# Substitutions in an antibody Fv against a Dactylosporangium DUF7455 protein

Target, a DUF7455 domain-containing protein: MTPMLISRPAVESVPELVGERCDSCGAAAKAVVTFGDAGDLAFCGHHAKKFGDRISATADKVIVEQGFDWR

Starting Fv: VH: QVQLVQSGAEVRKPGASVTVSCKTSGYTFTRYDMVWVRQAPGQGLEWMGVISKSSRRKYFAQKFKGRVTLTRDTSTSTVFMELSSLRSDDTAIYYCARNGPPIDQVLLYLYMDFWGQGTLVTVSS VL: DIVMTQSPLSLPVTPGEAASISCRSSQSLIRGDGNSALDWYLQKPGQSPQLLIYLVSNRYTGVPHRFSGSGSGTEFTLKISRVEAEDVGVYYCMQSLTSRTFGQGTKVEIK

This is the structural model for those sequences.
């Protein structure tokens, strides 16, 4: 078996995402998804779960409110 | 309709700092990140960094960490880039660019869709 | 950093001819979703850069269909099927997988 490279986002939990709005709908965000140093996108609970597989596949880091899991 | 209008040309001595502003109109300022890119005379494009739409996160190319400060003023829809400890090889045209939202939400991808006109910063003895 | 290498660096063309620009990355640009994080920008003489193509092959709004992109992984191509006078300028590929880095640019000019 070749060495397995697992690409998964680093996850950081914070008590609250203050001032973050969902890029899909504008509601309060529950997750912030970063793409290396290129920038980030923010999602409410609904859209974070809707895009959950893509977030897990493409993000470098995800910052979530404590108790929220986009997966 | 989207416009990014940058401040005028600057001349500085080595060791000084410079601030370039980027005033936006024609879109909701708080919905988009702002990117900075520079281009030395006769050279290619060089990415510098980005400030998030909430101003809470900033990302920089490693080369510029510690020398670049990015700030936003929501009341004037303006982004500021300050470059400190200037050297002669910092002479370049500096561009602001909008970090566009995903056109296809499924793809989750950022690109630079609108650009300012550029600001020449000249650093000379 | 991921190094982006373009060829040719200078491309004189006759109007109406096709043009092809190559871009190679020092490492794979494939994202976890199978797409490659590769974009193309054009800087016309005296102007700011403008986005042409994102994620290898997606034309940005308003970009003529004569522009097409292809490739995956480490090798990418921008094609202009029929070059027009307004297409002159410097073309840059850019990777966006980790940080962002541009190729050196390809200057397209009418000969």
């Amino acid at each position: 078996m070749t060495p397995m490279l697992i690409s998964r986002p680093a996850v950081e939990s914070v008590p609250e995402l203050v001032g973050e709005r969902c890029d899909s709908c504008g509601a309060a965000a529950k997750a912030v998804v970063t793409f290396g140093d290129a920038g980030d996108l923010a999602f409410c609970g609904h859209h974070a779960k809707k895009f959950g597989d893509r977030i897990s596949a493409t993000a470098d880091k995800v910052i979530v409110e404590q108790g929220f899991d986009w997966r | 309709q989207v416009q990014l209008v940058q401040s005028g040309a600057e001349v500085r001595k080595p060791g000084a700092s410079v601030t370039v502003s980027c005033k936006t109109s024609g879109y909701t300022f708080t919905r988009y990140d702002m990117v900075w890119v520079r281009q030395a005379p006769g050279q290619g494009l060089e990415w510098m960094g980005v400030i998030s739409k909430s101003s809470r996160r900033k990302y920089f190319a490693q080369k510029f960490k510690g020398r670049v400060t990015l700030t936003r003023d929501t009341s004037t829809s303006t982004v500021f880039m300050e470059l400190s400890s200037l050297r002669s090889d910092d002479t370049a045209i500096y561009y602001c660019a909008r970090n566009g939202p995903p056109i296809d939400q499924v793809l989750l991808y950022l690109y630079m869709d609108f650009w300012g006109q550029g600001t020449l910063v000249t650093v000379s003895s | 950093d991921i190094v982006m290498t373009q060829s040719p660096l200078s491309l004189p063309v006759t109007p109406g001819e096709a043009a092809s620009i190559s871009c190679r990355s020092s490492q794979s640009l494939i994202r976890g979703d199978g797409n490659s994080a590769l974009d193309w920008y054009l800087q016309k003489p005296g102007q700011s850069p403008q986005l042409l193509i994102y994620l290898v092959s997606n034309r940005y709004t308003g970009v003529p269909h004569r522009f097409s992109g292809s490739g995956s992984g480490t090798e990418f191509t921008l094609k202009i099927s029929r070059v027009e006078a307004e297409d002159v300028g410097v073309y840059y590929c850019m990777q966006s997988l980790t940080s962002r880095t541009f190729g050196q640019g390809t200057k397209v000019e009418i000969k």

The site spans a loop around target Glu20 and Asp23, strands and a turn from Val32 to Phe43, and a helix carrying Phe51 and Arg54. Binder residues are prefixed H: (heavy) or L: (light), target residues have no prefix, and numbering is sequential along each chain. All structures and binding outcomes here are computed, not measured.

## 1. H:Q105Y + L:G32Y + L:N35Q

In CDR-H3, H:Gln105 hydrogen-bonds to Ser24 and touches Phe51. In CDR-L1, L:Gly32 grazes Ala57 and L:Asn35 grazes Arg54. Predicted affinity declines sharply.

H:Tyr105 reaches the Asp23 backbone, Phe43 and Phe51, L:Tyr32 meets Ile6, and L:Gln35 has no steady partner. H:Leu108 loses Leu41 and Phe43, so the added bulk may displace it.

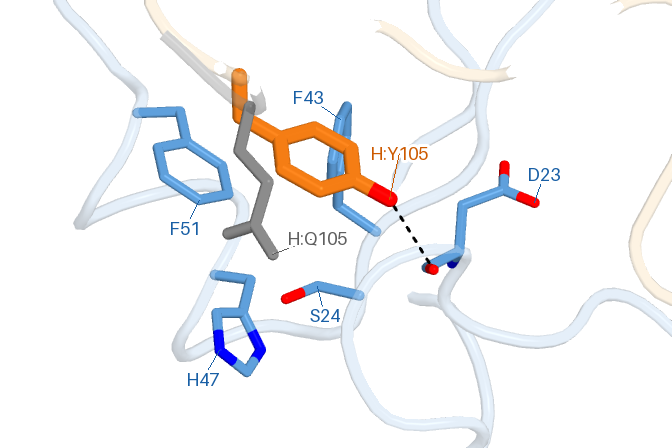
H:Q105Y near Asp23, Ser24, Phe43 and Phe51, with the old side chain gray, the new one orange and target residues blue. Only one of the repeated predictions is pictured each time, with dashes for its possible hydrogen bonds; a bond that most other predictions lack is treated as absent in the text.

## 2. H:L108W + L:G32V + L:L97M

H:Leu108 nestles among Phe35, Leu41, Phe43, Phe51, Arg54 and Ile55. L:Gly32 skims Ala57, and L:Leu97 skims Asp60. Compared with the running best, this design produces much looser predicted binding.

H:Trp108 loses Phe35 and Leu41, suggesting a poor fit in this hydrophobic pocket. L:Val32 meets Arg8, Ala57 and Thr58 and may share the blame, while L:Met97 stays peripheral.

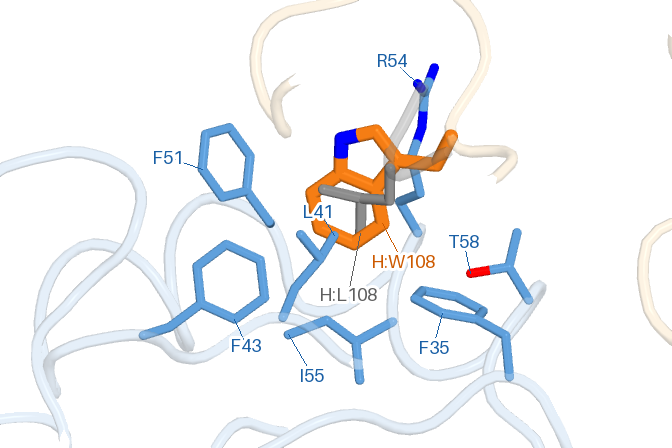
H:L108W with Phe35, Leu41, Phe43, Phe51 and Ile55.

## 3. H:R56Y + H:L110Q

H:Arg56 in CDR-H2 hydrogen-bonds to the Val18 backbone, and H:Leu110 lies along Gly39, Asp40 and Leu41. The variant is predicted to bind worse.

H:Tyr56 bonds to Glu20 instead. H:Gln110 retains only Leu41, and H:Asn99 loses its bond to the Ala38 backbone. A polar amide may cover this strand less well than leucine.

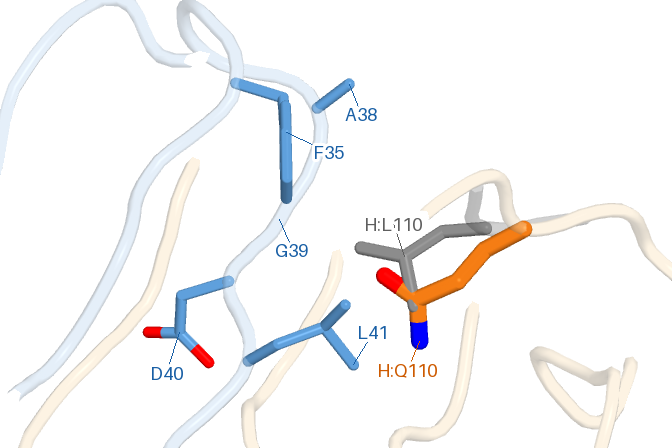
H:L110Q beside Gly39, Asp40 and Leu41.

## 4. H:R56V + H:R57N + L:S99M

H:Arg56 holds Val18, H:Arg57 forms salt bridges with Glu20 and Asp40, and L:Ser99 rests against Asp37. These substitutions render the binder less potent in the model.

H:Val56 makes only glancing contact, H:Asn57 hydrogen-bonds to Asp40, and L:Met99 still meets Asp37. Losing the salt bridges to this acidic patch is a plausible cost.

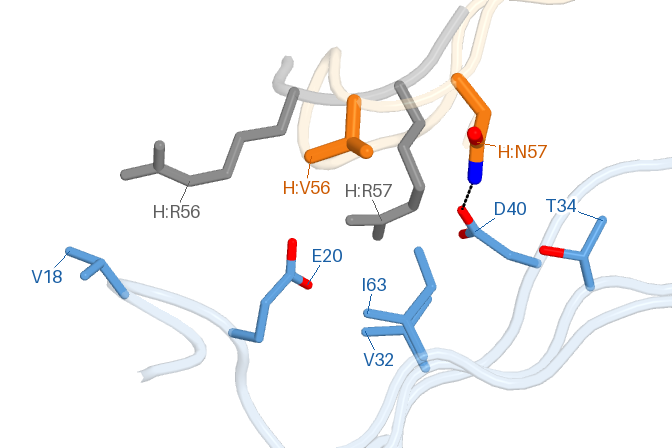
H:R57N and H:R56V facing Val18, Glu20 and Asp40.

## 5. H:S54T + H:P102L + L:S99G

H:Ser54 hydrogen-bonds to Glu20, H:Pro102 brushes Leu41, and L:Ser99 touches Asp37. For predicted binding, the combination is beneficial, and it becomes the running best.

H:Thr54 keeps the bond and adds packing against Glu20. L:Gly99 makes a backbone-to-backbone hydrogen bond with Gly36, perhaps because glycine permits a closer approach. H:Leu102 has no steady contact, but H:Ile103 gains Asp23 and H:Tyr59 gains Thr34. No single substitution can be credited.

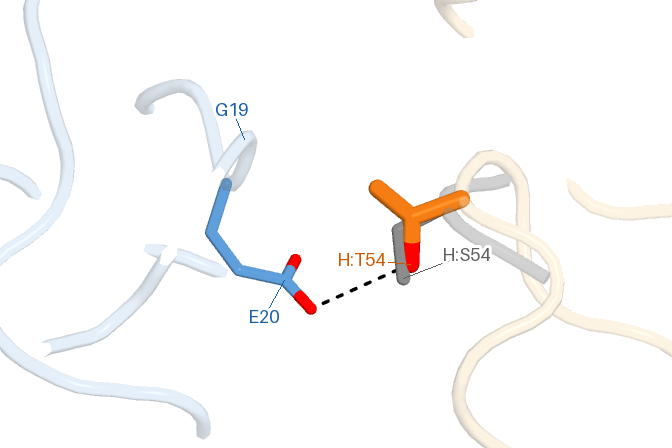
H:S54T beside Gly19 and Glu20.

## 6. H:R56V + H:Q105E + L:L97F

H:Arg56 holds Val18, H:Gln105 makes a backbone hydrogen bond to Arg54, and L:Leu97 grazes Gly36 and Asp60. If tested, this design is expected to come out level with the running best, which stays.

H:Glu105 preserves the backbone bond and L:Phe97 remains marginal. H:Val56 lets go of Val18, so that contact appears dispensable.

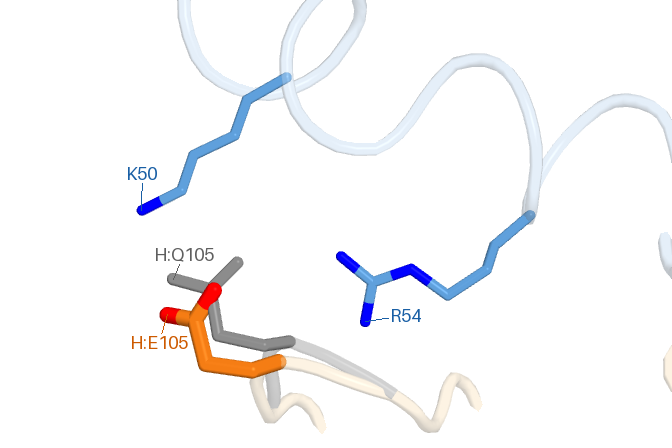
H:Q105E near Lys50 and Arg54.

## 7. H:T54L + H:Y59K + H:N99Q

H:Thr54 hydrogen-bonds to Glu20, H:Tyr59 to Thr34 and Asp40, and H:Asn99 to the Ala38 backbone. Computed affinity declines steeply.

H:Gln99 keeps its bond, but H:Leu54 merely touches Glu20 and H:Lys59 only Asp37. The backbone bonds to Val18 and Gly36 also disappear. Losing the hydroxyls and the ring probably loosens this side of the interface.

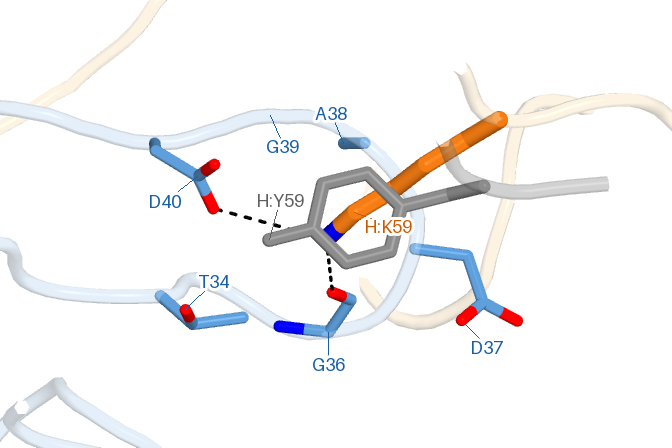
H:Y59K with Thr34, Asp37 and Asp40.

## 8. H:R57E + H:Y109L

In the running best, H:Arg57 lightly contacts Val32, Asp40 and Ile63, and H:Tyr109 skims Leu41. The pair produces far looser predicted binding.

The complex cannot be modelled reliably, so new contacts are unknown. Repulsion between H:Glu57 and the acidic patch is plausible, though H:Leu109 may contribute.

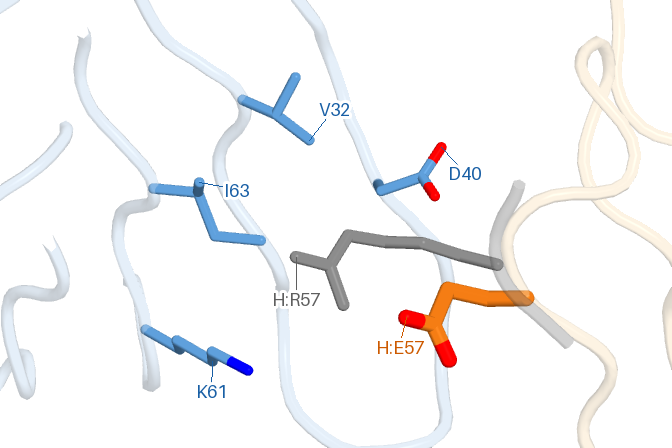
H:R57E near Val32, Asp40 and Ile63.

## 9. H:I103G + H:L108F + L:L97P

H:Ile103 covers Asp23, Leu41, Phe43 and Phe51, beside H:Leu108 in the pocket. L:Leu97 brushes Gly36 and Asp60. The variant is modelled as binding worse.

H:Gly103 gives up the hydrophobic contacts, H:Phe108 keeps the pocket except Leu41, and L:Pro97 stays peripheral. Poorer coverage of the nonpolar surface likely explains the decline.

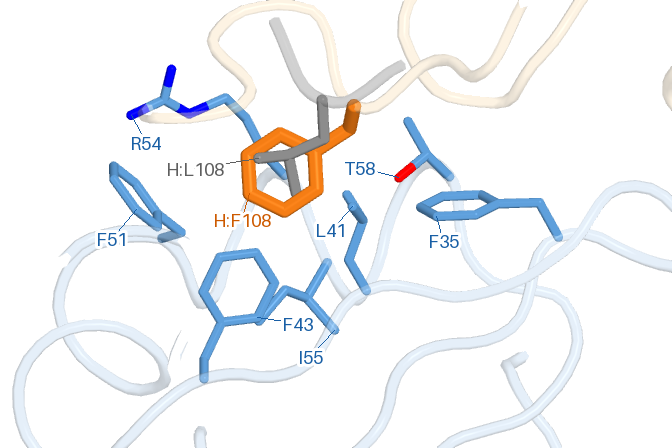
H:L108F among Phe35, Leu41, Phe43 and Phe51.

## 10. H:L107M + L:G32M

H:Leu107 grazes Arg54, and L:Gly32 now shares a backbone hydrogen bond with Ala57. These substitutions render the binder less potent, as computed.

H:Met107 remains marginal. L:Met32 trades the bond for contact with Leu5, and H:Leu108 loses Phe51. As with tyrosine and valine, a side chain at L:32 may disturb the fit against the helix.

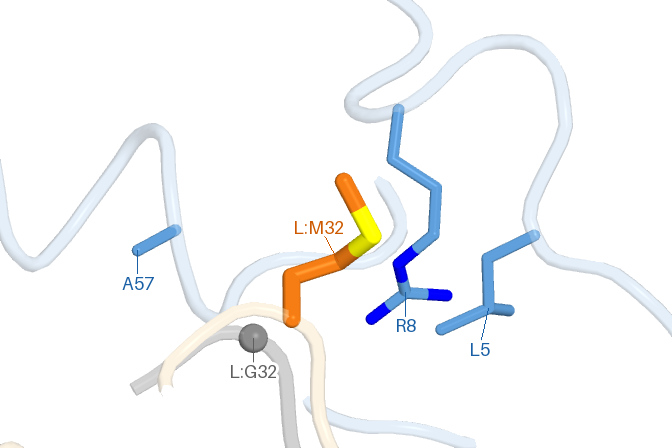
L:G32M with Leu5, Arg8 and Ala57.

## 11. H:R57S + L:D33W

H:Arg57 sits loosely by Val32, Asp40 and Ile63, while L:Asp33 touches Thr58. For predicted binding, the pair is harmful.

H:Ser57 hydrogen-bonds to Asp40, L:Trp33 spreads over Asp53, Arg54 and Ala57, and H:Leu108 loses Leu41. The new contacts may not compensate for removing charges that complement the acidic patch and Arg54.

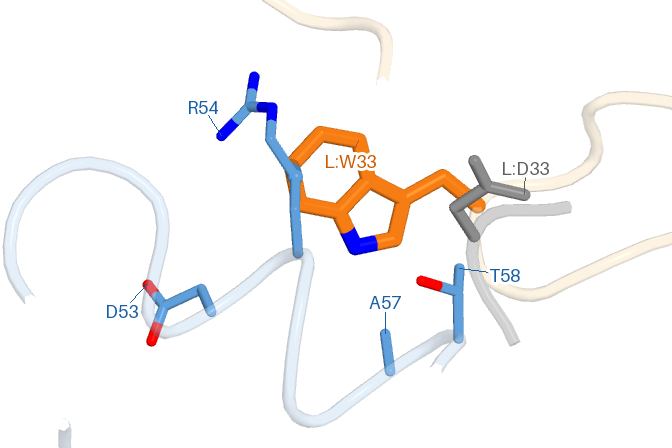
L:D33W along Asp53, Arg54, Ala57 and Thr58.

## 12. H:K53L + H:R56Y + H:L107F

H:Lys53 forms a salt bridge with Asp23, H:Arg56 holds Val18, and H:Leu107 skims Arg54. If tested, this design is expected to fall far behind the running best.

No trustworthy binding geometry emerges. Since H:Arg56 has been replaced before without a net loss, the missing lysine salt bridge is a suspect, although either new ring could interfere.

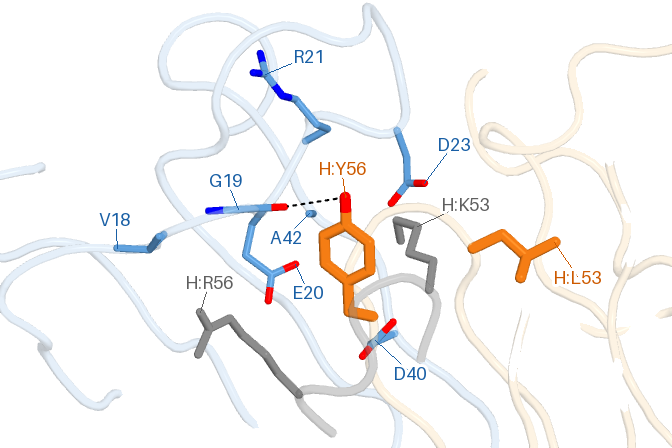
H:K53L and H:R56Y near Val18, Glu20 and Asp23.

## 13. H:R31N + H:L108A

H:Arg31 in CDR-H1 brushes Asp23, and H:Leu108 fills the hydrophobic pocket. Predicted affinity declines greatly.

Neither new residue holds a steady contact. H:Ile103 loses Phe43, and H:Asn99 loses its Ala38 bond. Alanine is probably too short to anchor the loop, and with the tryptophan and phenylalanine results this suggests that leucine's shape matters.

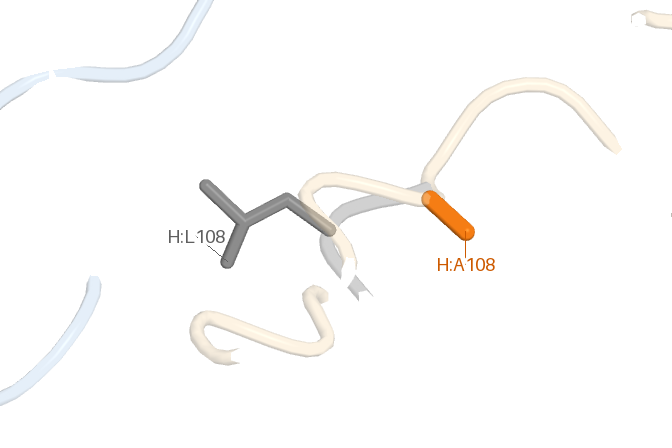
H:L108A, with the previous binder laid onto the new pose.

## 14. H:Y59W + L:S96N

H:Tyr59 bonds to Thr34 and Asp40 and touches Asp37, while L:Ser96 has no steady partner. The pair produces roughly equivalent predicted binding and is not retained.

H:Trp59 lies across Thr34, Asp37, Gly39 and Asp40, and L:Asn96 grazes Ala38. Broad aromatic packing, which lysine cannot supply, may offset the lost hydrogen bonds, including that of L:Gly99.

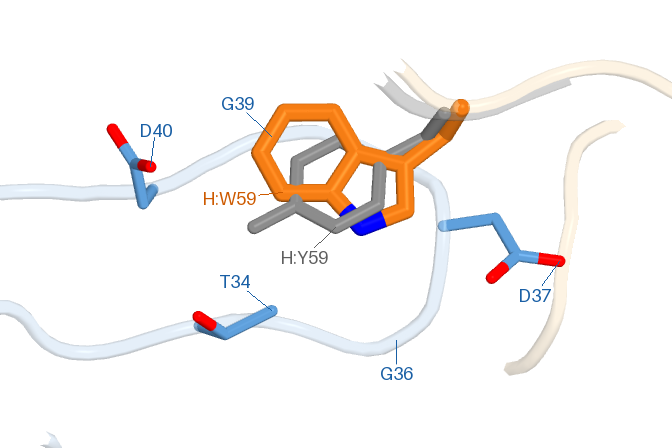
H:Y59W over Thr34, Asp37, Gly39 and Asp40.

## 15. H:G100Q + H:V106E

In CDR-H3, H:Gly100 has no steady target contact and H:Val106 only brushes Arg54. The variant is predicted to bind better and becomes the running best.

The new residues are no more engaged, though H:Pro101 gains Leu41 and H:Arg57 regains Val32. Direct contacts do not explain the improvement. A steadier loop or longer-range attraction between H:Glu106 and Arg54 is possible.

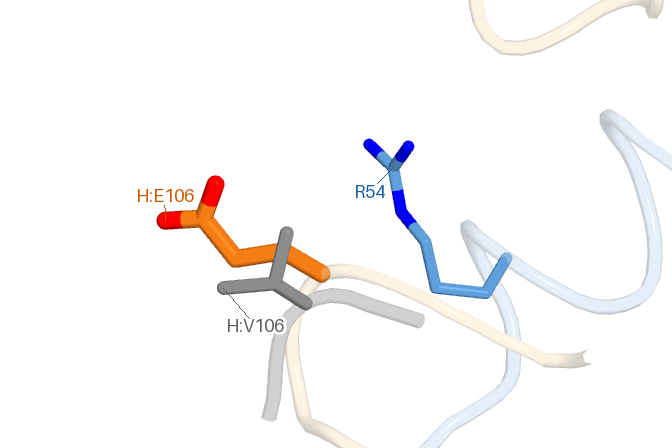
H:V106E near Arg54.

## 16. H:R56V + L:R100I

H:Arg56 holds Val18, and L:Arg100 rests against Ala38. The substitutions leave the binder about equally potent in the model and are not kept.

H:Val56 again disengages, while L:Ile100 preserves the Ala38 contact. That contact seems to need packing rather than charge.

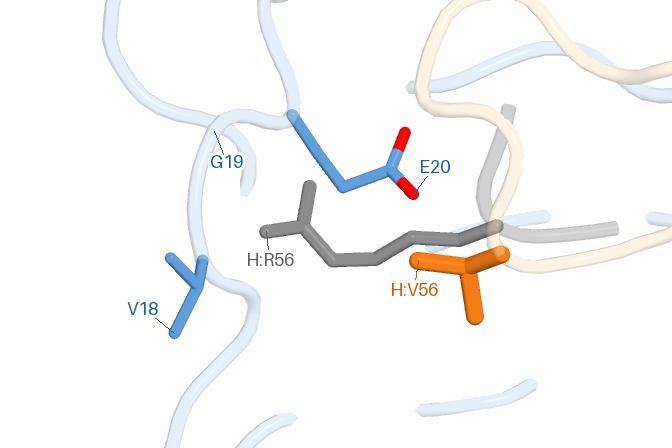
H:R56V beside Val18, Gly19 and Glu20.

## 17. H:S55G + H:Q105E + L:T98R

H:Ser55 has no steady partner, H:Gln105 skims Lys50, Phe51 and Arg54, and L:Thr98 skims Gly36. For predicted binding, the set is inconsequential, and the running best stands.

H:Glu105 makes a backbone bond to Arg54 but no salt bridge. H:Gly55 and L:Arg98 stay on the fringe, which probably explains the tolerance.

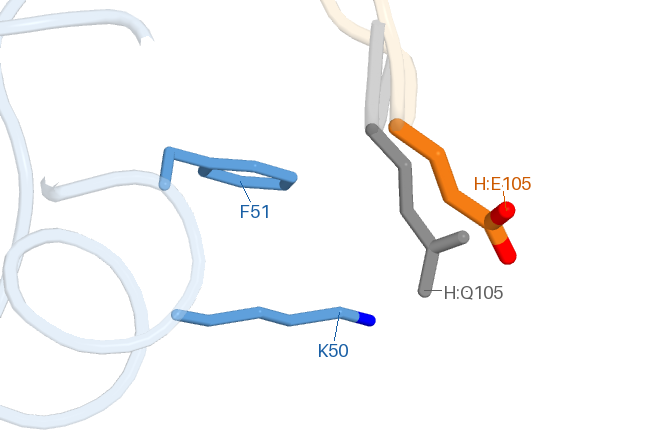
H:Q105E near Lys50 and Phe51.

## 18. H:R31K + H:Y109D

H:Arg31 grazes Cys22, Asp23 and Gly26, and H:Tyr109 grazes Leu41. If tested, this design is expected to come out behind the running best.

H:Lys31 stays near Asp23, H:Asp109 lies by Phe35 and Leu41, and H:Leu108 loses Phe51. Both replacements of H:Tyr109 accompany declines, so its ring may support the loop, though neither was tried alone.

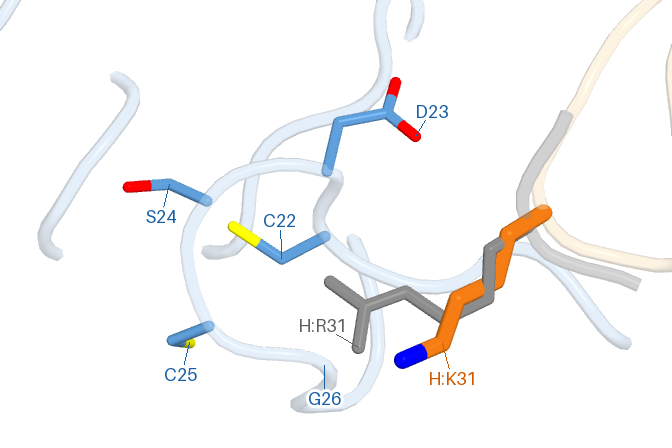
H:R31K beside Cys22, Asp23 and Gly26.

## The resulting Fv

The overall best is design 15, carrying H:S54T + H:G100Q + H:P102L + H:V106E + L:S99G. It is predicted to bind better than the starting Fv, with a confidently modelled interface.

Sequence: VH: QVQLVQSGAEVRKPGASVTVSCKTSGYTFTRYDMVWVRQAPGQGLEWMGVISKTSRRKYFAQKFKGRVTLTRDTSTSTVFMELSSLRSDDTAIYYCARNQPLIDQELLYLYMDFWGQGTLVTVSS VL: DIVMTQSPLSLPVTPGEAASISCRSSQSLIRGDGNSALDWYLQKPGQSPQLLIYLVSNRYTGVPHRFSGSGSGTEFTLKISRVEAEDVGVYYCMQSLTGRTFGQGTKVEIK

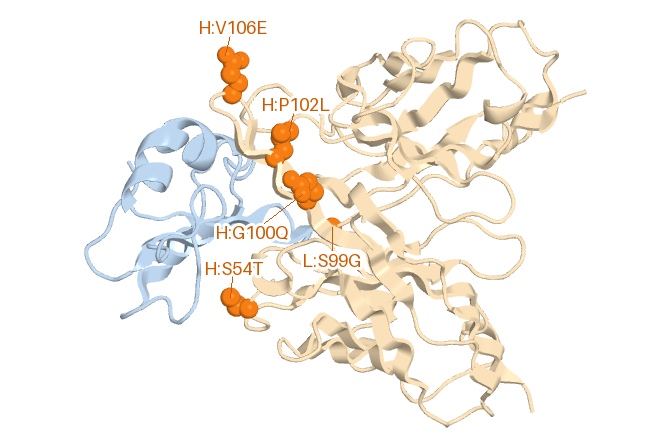
The final complex, with the target pale blue, the binder pale orange and substituted side chains as orange spheres.

## What the target wants

Substitutions were always tested in groups, so preferences at individual positions are inferences. The predictions favor an aliphatic core: H:Leu108 in the pocket lined by Phe35, Leu41, Phe43, Phe51 and Ile55, H:Ile103 over Phe43 and Phe51, and H:Leu110 along the strand.

On the acidic side, they favor positive charge at H:53 and H:57 for Asp23, Glu20 and Asp40, a small hydroxyl-bearing residue at H:54, and an aromatic ring at H:59. Glycines at L:32 and L:99 suit backbone pairing with Ala57 and Gly36. H:Gln100 with H:Glu106 is favored despite little direct contact, while valine at H:56, glutamate at H:105 and isoleucine at L:100 are tolerated.

The predictions argue against resizing H:Leu108, stripping H:Ile103, removing or reversing the charges at H:53 and H:57, replacing H:Tyr109, and adding bulk at L:32.